User: The target is the RNAP delta factor from Bacillota.

Target sequence: MDNLTAREFNPHMSEADLAHAILKAKGAPLYFRDLFEQVLAIKPISGKDHGHIMAGIHTELNLDGRFVHIGKGIWGLREWMPDRGFQLNQPDGEWDN

Starting binder: SSNMTPEEREAAIARLRRRLRRKLDEQGPTVAEQAESVGLTPDEFRKYRDEAFDRTMARRVAALQ

Structure prediction before any mutation:
């Protein structure tokens, strides 16, 4: 009726949303393979090989501002690093400005 | 604003695409390292990364409406 029937989709159930919830529940950074394996245990993706799926999730996290790549494949949440992550992980973008 | 002209919308989408693409190109590990970690050749990884990028772009564009 409102705007939902046309083509309104809610992206809250994305792989990135699941990764965020997993990291919040863990309370500590995770290596990307461990993190993504947990995402796929909750939301299996069929029709693609494992490497294809992993590359896709890796890309989505790189584009999501809630995540910080701490180094060497270790991912955490920006909210855990209010000084360093907040200032250093917020590149100025025309879109996000 | 609640309404963009089609031209303003297209320009905003193009700027977003360019900035996100640059962000991917500036990732820390090389494409070769990332591909190896997930069992892909560099070409396969790039192709799948580009597909995921396009899906992310489509999702972000849909959210503008």

Model: Every structure and binding outcome here comes from computation rather than experiment.

User: Does Gln34Met + Thr56Ile leave binding intact?

Model: Yes, and predicted binding improves. In the binder's first helix, Met34 keeps glutamine's contact with target His58 and adds Phe32. In the second, Ile56 reaches target Thr59 and Glu60 as well as Leu63. Greasier side chains probably suit these partly nonpolar patches, though neither mutation can be credited alone. This variant becomes the template.

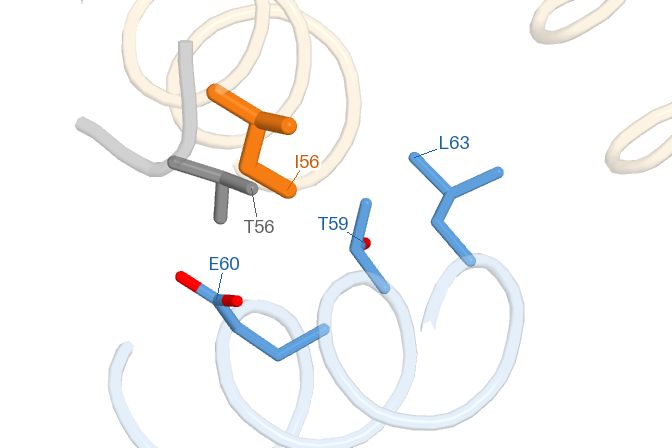
Thr56Ile beside target Thr59, Glu60 and Leu63, with the old side chain gray, the new one orange and target residues blue. In every panel, a dashed line is a polar contact in that particular model; some don't hold up in repeat predictions, and the text doesn't count them.

User: Does Leu16Lys + Leu20Met + Tyr48Phe weaken or strengthen the association?

Model: It does neither in the prediction. Binder Lys16 gains contact with target Trp95, while Met20 and Phe48 meet target Leu63 and His52 respectively, as their predecessors do. The template stays.

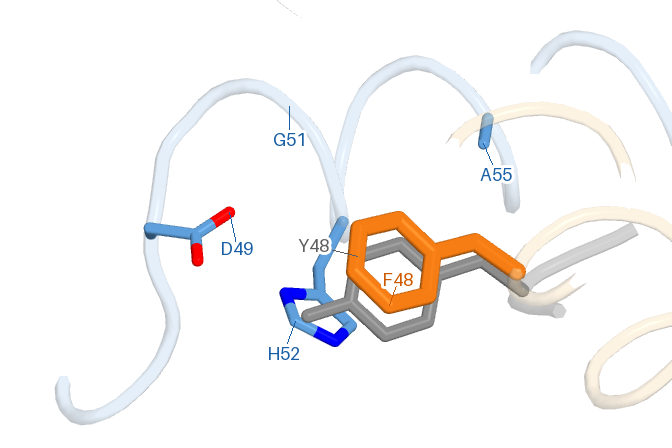
Tyr48Phe near target Asp49, Gly51, His52 and Ala55.

User: Is Arg59His harmful or helpful?

Model: Neither, by the computation. The second helix loses its salt bridge to target Glu60, and binder Leu24 leaves target Leu63. That charge pair seems to contribute little, and the template keeps arginine.

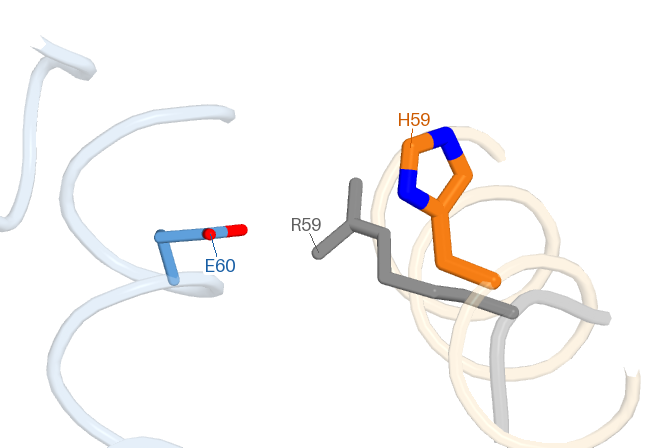
Arg59His with target Glu60.

User: Does Leu24Phe + Leu40Val leave binding intact?

Model: No, it impairs predicted binding and is dropped. Binder Leu24 touches target Thr59 and Leu63, whereas phenylalanine keeps only Thr59. In the binder's loop, the shorter Val40 only grazes target Gly51, which leucine rests against. Either loss could matter.

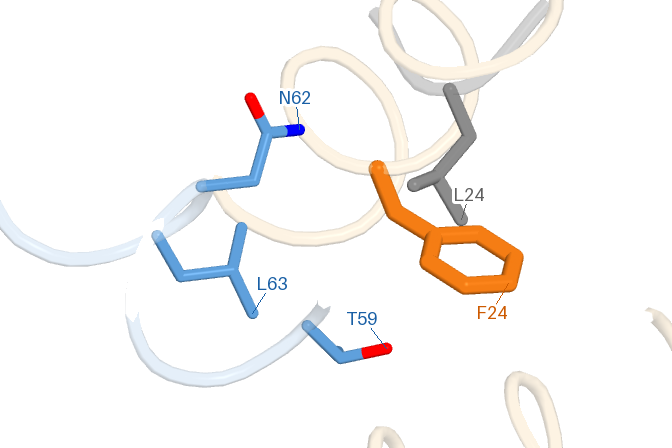
Leu24Phe beside target Thr59, Asn62 and Leu63.

User: Does Arg19Gly + Arg49Lys weaken or strengthen the association?

Model: Neither is expected, so the template stands. Binder Gly19 gives up only a faint contact with target Asp96. Lys49, long and positive like the arginine it replaces, still just brushes target Thr59.

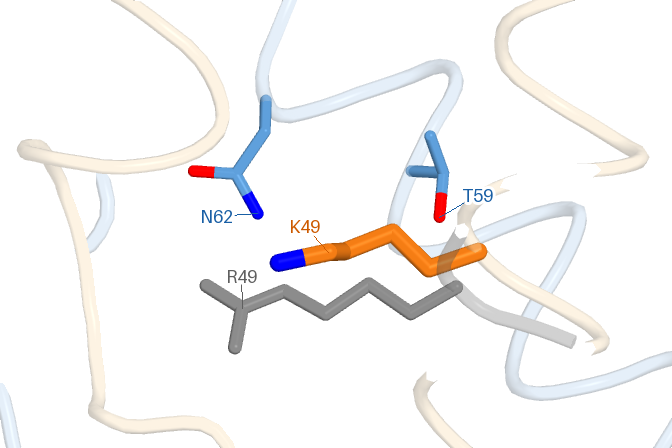
Arg49Lys near target Thr59 and Asn62.

User: Is Arg15Glu + Leu24Phe + Val38Ile harmful or helpful?

Model: Harmful, the prediction suggests. Binder position 15 has no lasting contact either way, and Ile38 retains valine's partners, target Phe32 and Met54. Phe24 this time keeps target Leu63 but loses Thr59. A rigid ring may fit poorly there, although it is never tested alone. The template is unchanged.

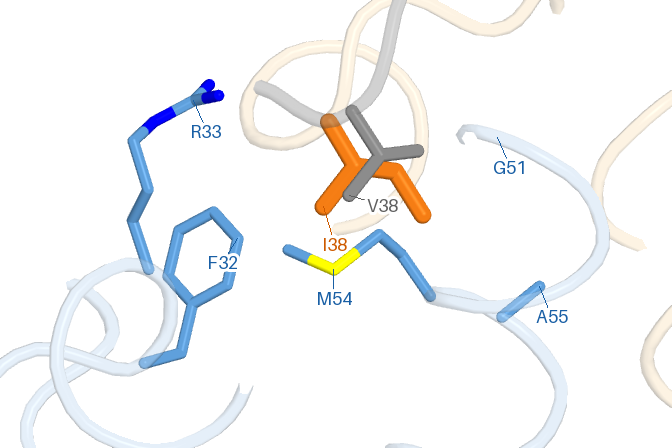
Val38Ile among target Phe32, Arg33, Gly51, Met54 and Ala55.

User: Does Arg49Leu leave binding intact?

Model: Yes, and predicted binding improves greatly. Where arginine skims target Thr59, leucine settles against Ala55 and His58, suggesting that this second-helix site suits a compact, uncharged side chain. The binder shifts: its Met4 and Arg9 reach target Trp95, and its Leu20 moves from target Leu63 to Asn62. Binder Leu24 and Leu40 release target Leu63 and Gly51. This is the new template.

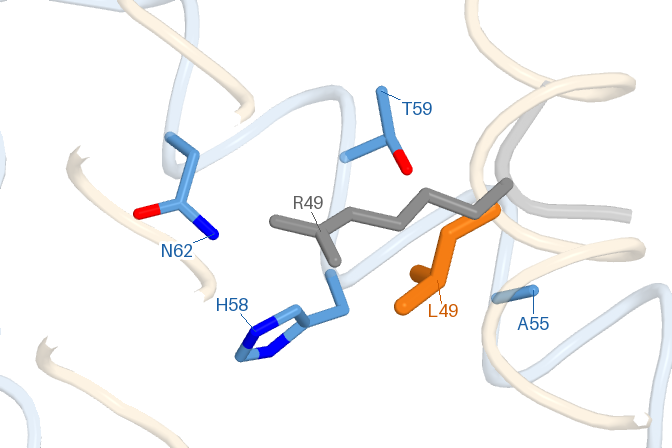
Arg49Leu with target Ala55, His58, Thr59 and Asn62.

User: Does Arg60Trp weaken or strengthen the association?

Model: It weakens the modelled association sharply and is discarded. Binder Arg60 lies against target Trp95, a pairing that can draw a positive charge to an aromatic ring. Tryptophan meets target Leu63 instead, and the binder moves, its Met4 and Arg9 also leaving Trp95. Losing that cluster probably explains the drop.

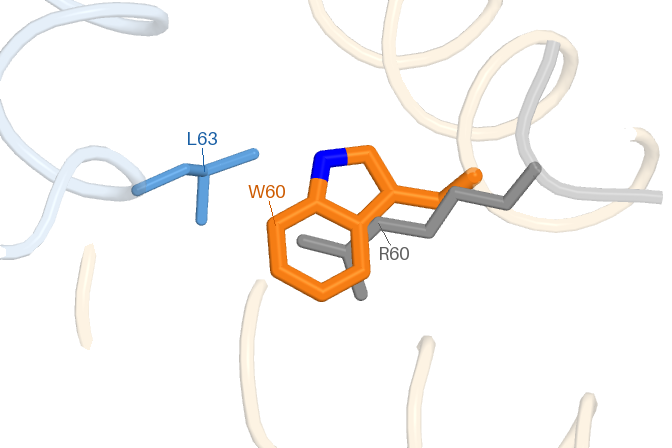
Arg60Trp beside target Leu63, with the old binder overlaid on the new pose.

User: Is Ser1Tyr harmful or helpful?

Model: Harmful, as computed. At the binder's tip, Ser1 makes a backbone hydrogen bond to target Asp96. Tyrosine finds no stable partner, and binder Met4 and Arg9 lose target Trp95. The mutation may unsettle this end of the chain, and serine stays.

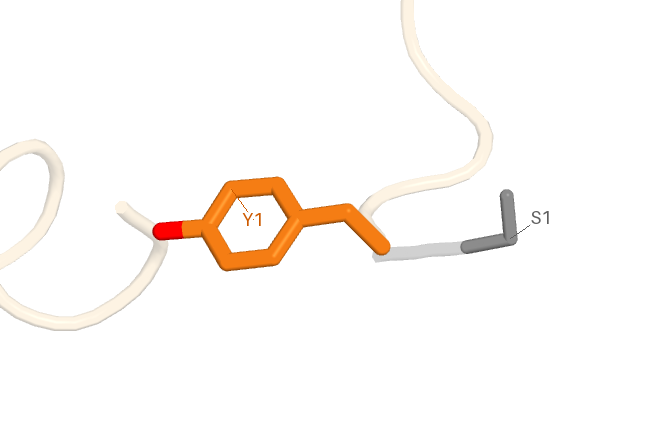
Ser1Tyr with the old binder overlaid on the new pose and no target residue close enough to draw.

User: Does Met34Gln + Phe45Met + Tyr48Leu leave binding intact?

Model: No, predicted binding suffers badly. Binder Met34 contacts target Phe32, Phe36, Met54 and His58, but polar glutamine keeps only His58. Binder Met45 holds target Ala55 while losing Met54, and binder Leu48 preserves contact with target Gly51 and His52. The pose changes too, pulling binder Met4 and Arg9 off target Trp95. The template stays.

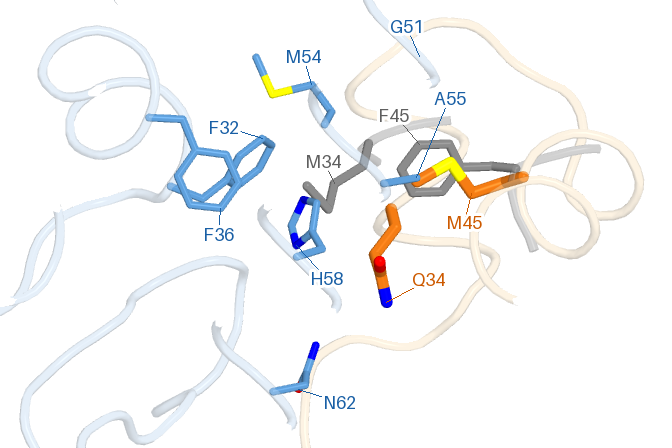
Met34Gln + Phe45Met among target Phe32, Phe36, Gly51, Met54, Ala55, His58 and Asn62.

User: Does Ile13Trp + Ala52His + Arg60Ile weaken or strengthen the association?

Model: It is predicted to weaken it greatly and is set aside. Binder Ala52 touches only target Thr59, while histidine adds target Ala55 and Gly56 and hydrogen bonds to the target's own His52. However, binder positions 9, 13 and 60 all lose target Trp95. Those losses may outweigh the gains, or histidine may crowd its site.

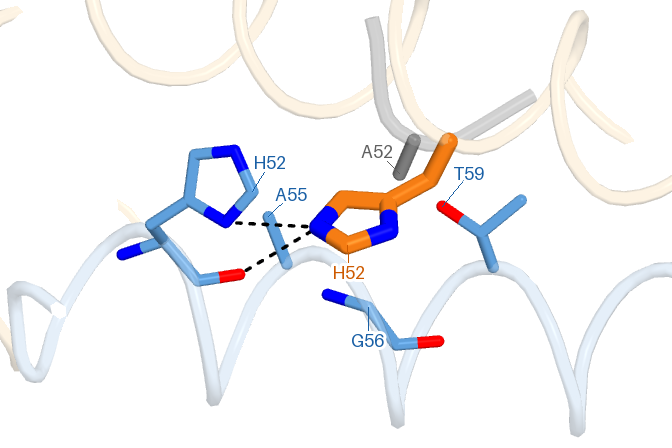
Binder Ala52His with target His52, Ala55, Gly56 and Thr59.

User: Is Ser1Asn + Val31Tyr harmful or helpful?

Model: Very harmful in the prediction, so neither mutation is kept. Binder Asn1 loses the backbone hydrogen bond to target Asp96, and binder Tyr31 lacks valine's glancing contact with target His58. As with Ser1Tyr, binder Met4 and Arg9 leave target Trp95, again hinting at a sensitive chain end.

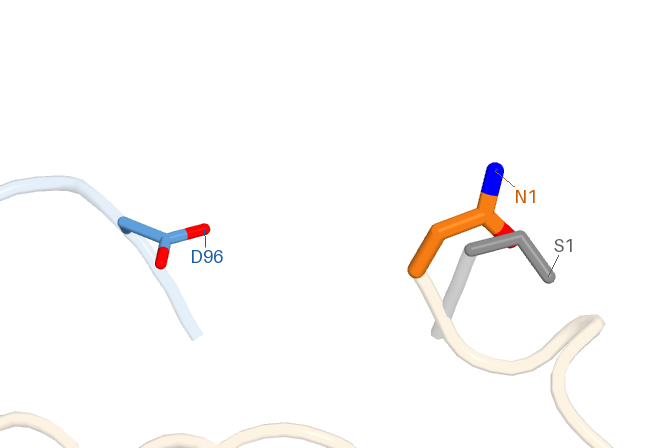
Ser1Asn near target Asp96.

User: Does Met34Gln + Phe45Met leave binding intact?

Model: No, computed binding falls steeply even with binder Tyr48 retained. Gln34 again loses target Phe32, Phe36 and Met54, binder Met45 also loses Met54, and the pose shifts. Covering this hydrophobic patch appears important, though the mutations' shares cannot be separated. The template stands.

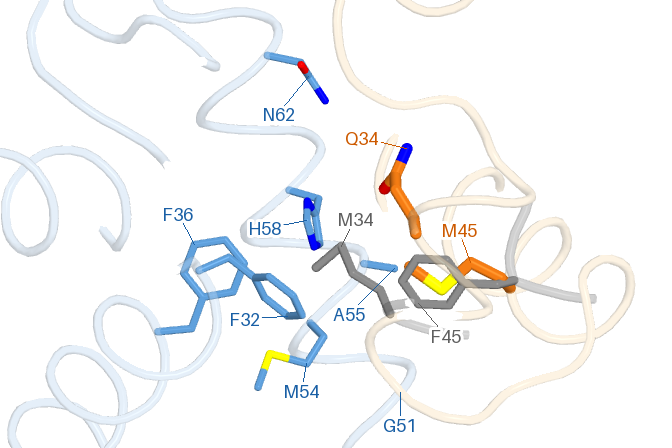
Met34Gln + Phe45Met with target Phe32, Phe36, Gly51, Met54, Ala55, His58 and Asn62.

User: Does Met34Gln + Tyr48Pro + Ile56Val weaken or strengthen the association?

Model: It weakens the predicted association severely and is dropped. Binder Gln34 keeps only target His58, and the smaller Val56 loses target Thr59. Binder Pro48 trades target Gly51 for Ala55 and may strain the second helix. The binder repositions, and a new salt bridge from its Arg55 to target Glu60 evidently does not compensate.

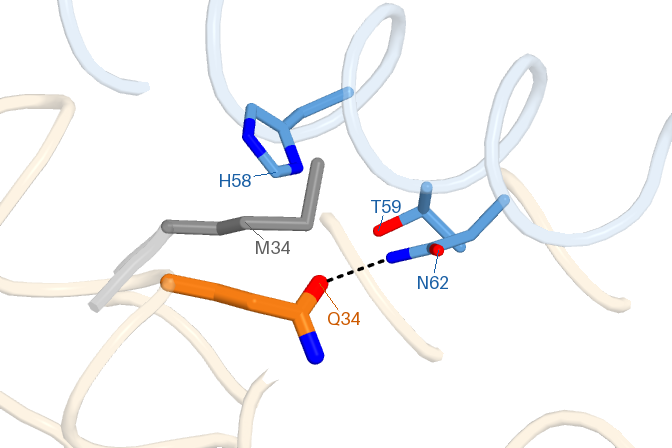
Met34Gln near target His58, Thr59 and Asn62, with the old binder overlaid on the new pose.

User: Is Ala12Leu + Leu20Phe + Ser37Asp harmful or helpful?

Model: Helpful, according to the prediction. All lie in the binder's first helix. Leu12 reaches target Trp95, which alanine does not, although binder Met4 lets go of it. The broader Phe20 adds target Thr59 and Leu63 to Asn62. Replacing an unengaged serine, Asp37 forms a salt bridge with target Arg33, as binder Glu33 now does too. Both nonpolar coverage and charge pairing may contribute. This becomes the template.

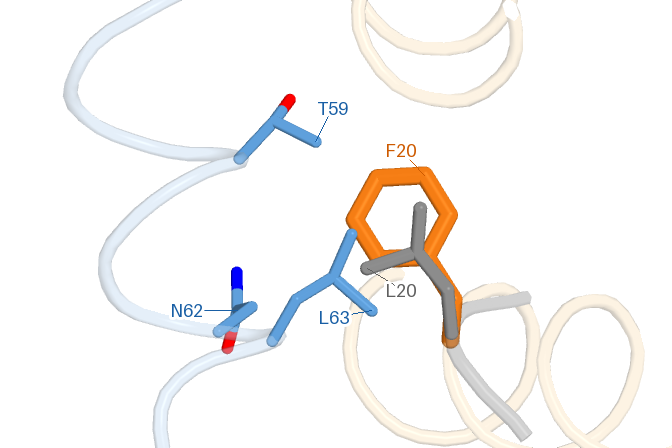
Leu20Phe beside target Thr59, Asn62 and Leu63.

User: Does Leu49Met leave binding intact?

Model: No, it impairs modelled binding, so leucine stays. Methionine still meets target Ala55 and His58, while binder Euler-free side-chain packing between its Glu33 and target Arg33 is lost. The contacts explain little, but methionine's flexibility may be a cost.

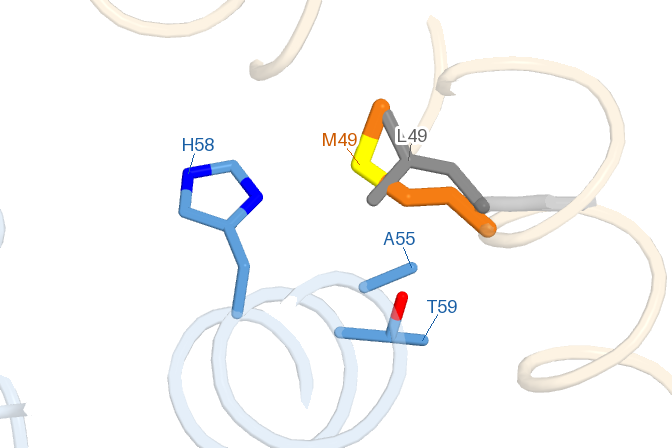
Leu49Met with target Ala55, His58 and Thr59.

User: Does Leu49Lys weaken or strengthen the association?

Model: A much weaker association is predicted. Lysine leaves target Ala55 and His58 and scarcely reaches Thr59, resembling the original arginine. As the binder shifts, its Phe20 loses target Thr59 and Asn62. A long, charged side chain seems ill suited here, and the template stays.

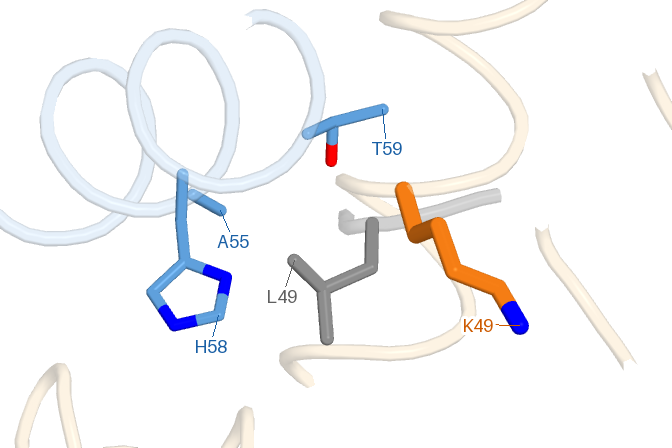
Leu49Lys with target Ala55, His58 and Thr59.

User: Which design is best overall?

Model: The one carrying Ala12Leu + Leu20Phe + Gln34Met + Ser37Asp + Arg49Leu + Thr56Ile. Its predicted binding is far better than the starting binder's, and its interface is modelled with confidence.

Final binder: SSNMTPEEREALIARLRRRFRRKLDEQGPTVAEMAEDVGLTPDEFRKYLDEAFDRIMARRVAALQ

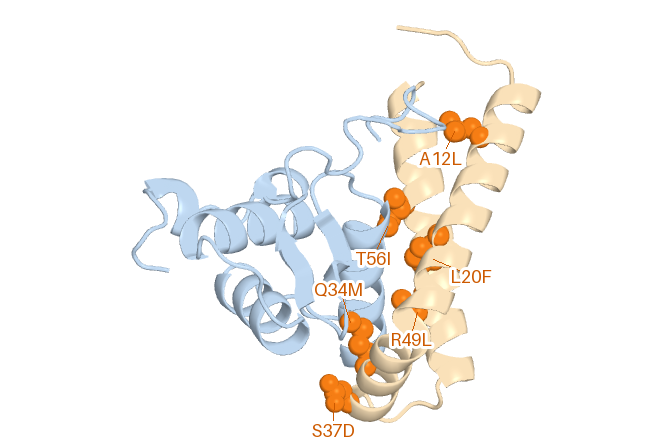
The final complex, with the target pale blue, the binder pale orange and side chains that differ from the start as orange spheres.

User: What does this target want from a binder?

Model: The predictions favor nonpolar side chains along its helical face. The clearest case is binder Leu49 against target Ala55 and His58. Combined mutations also support Met34 against target Phe32 and Phe36, Phe45 against target Met54, and Phe20 and Ile56 against target Thr59 and Leu63.

Around that core, they favor keeping binder Ser1, and Arg60 beside target Trp95. Binder Leu12 near that same ring and an acidic residue at 37 facing target Arg33 may help, while the salt bridge to target Glu60 looks dispensable.

They disfavor arginine, lysine or methionine at binder position 49, tryptophan at 60 and tyrosine at 1. Less directly, they also argue against glutamine at 34 and phenylalanine at 24.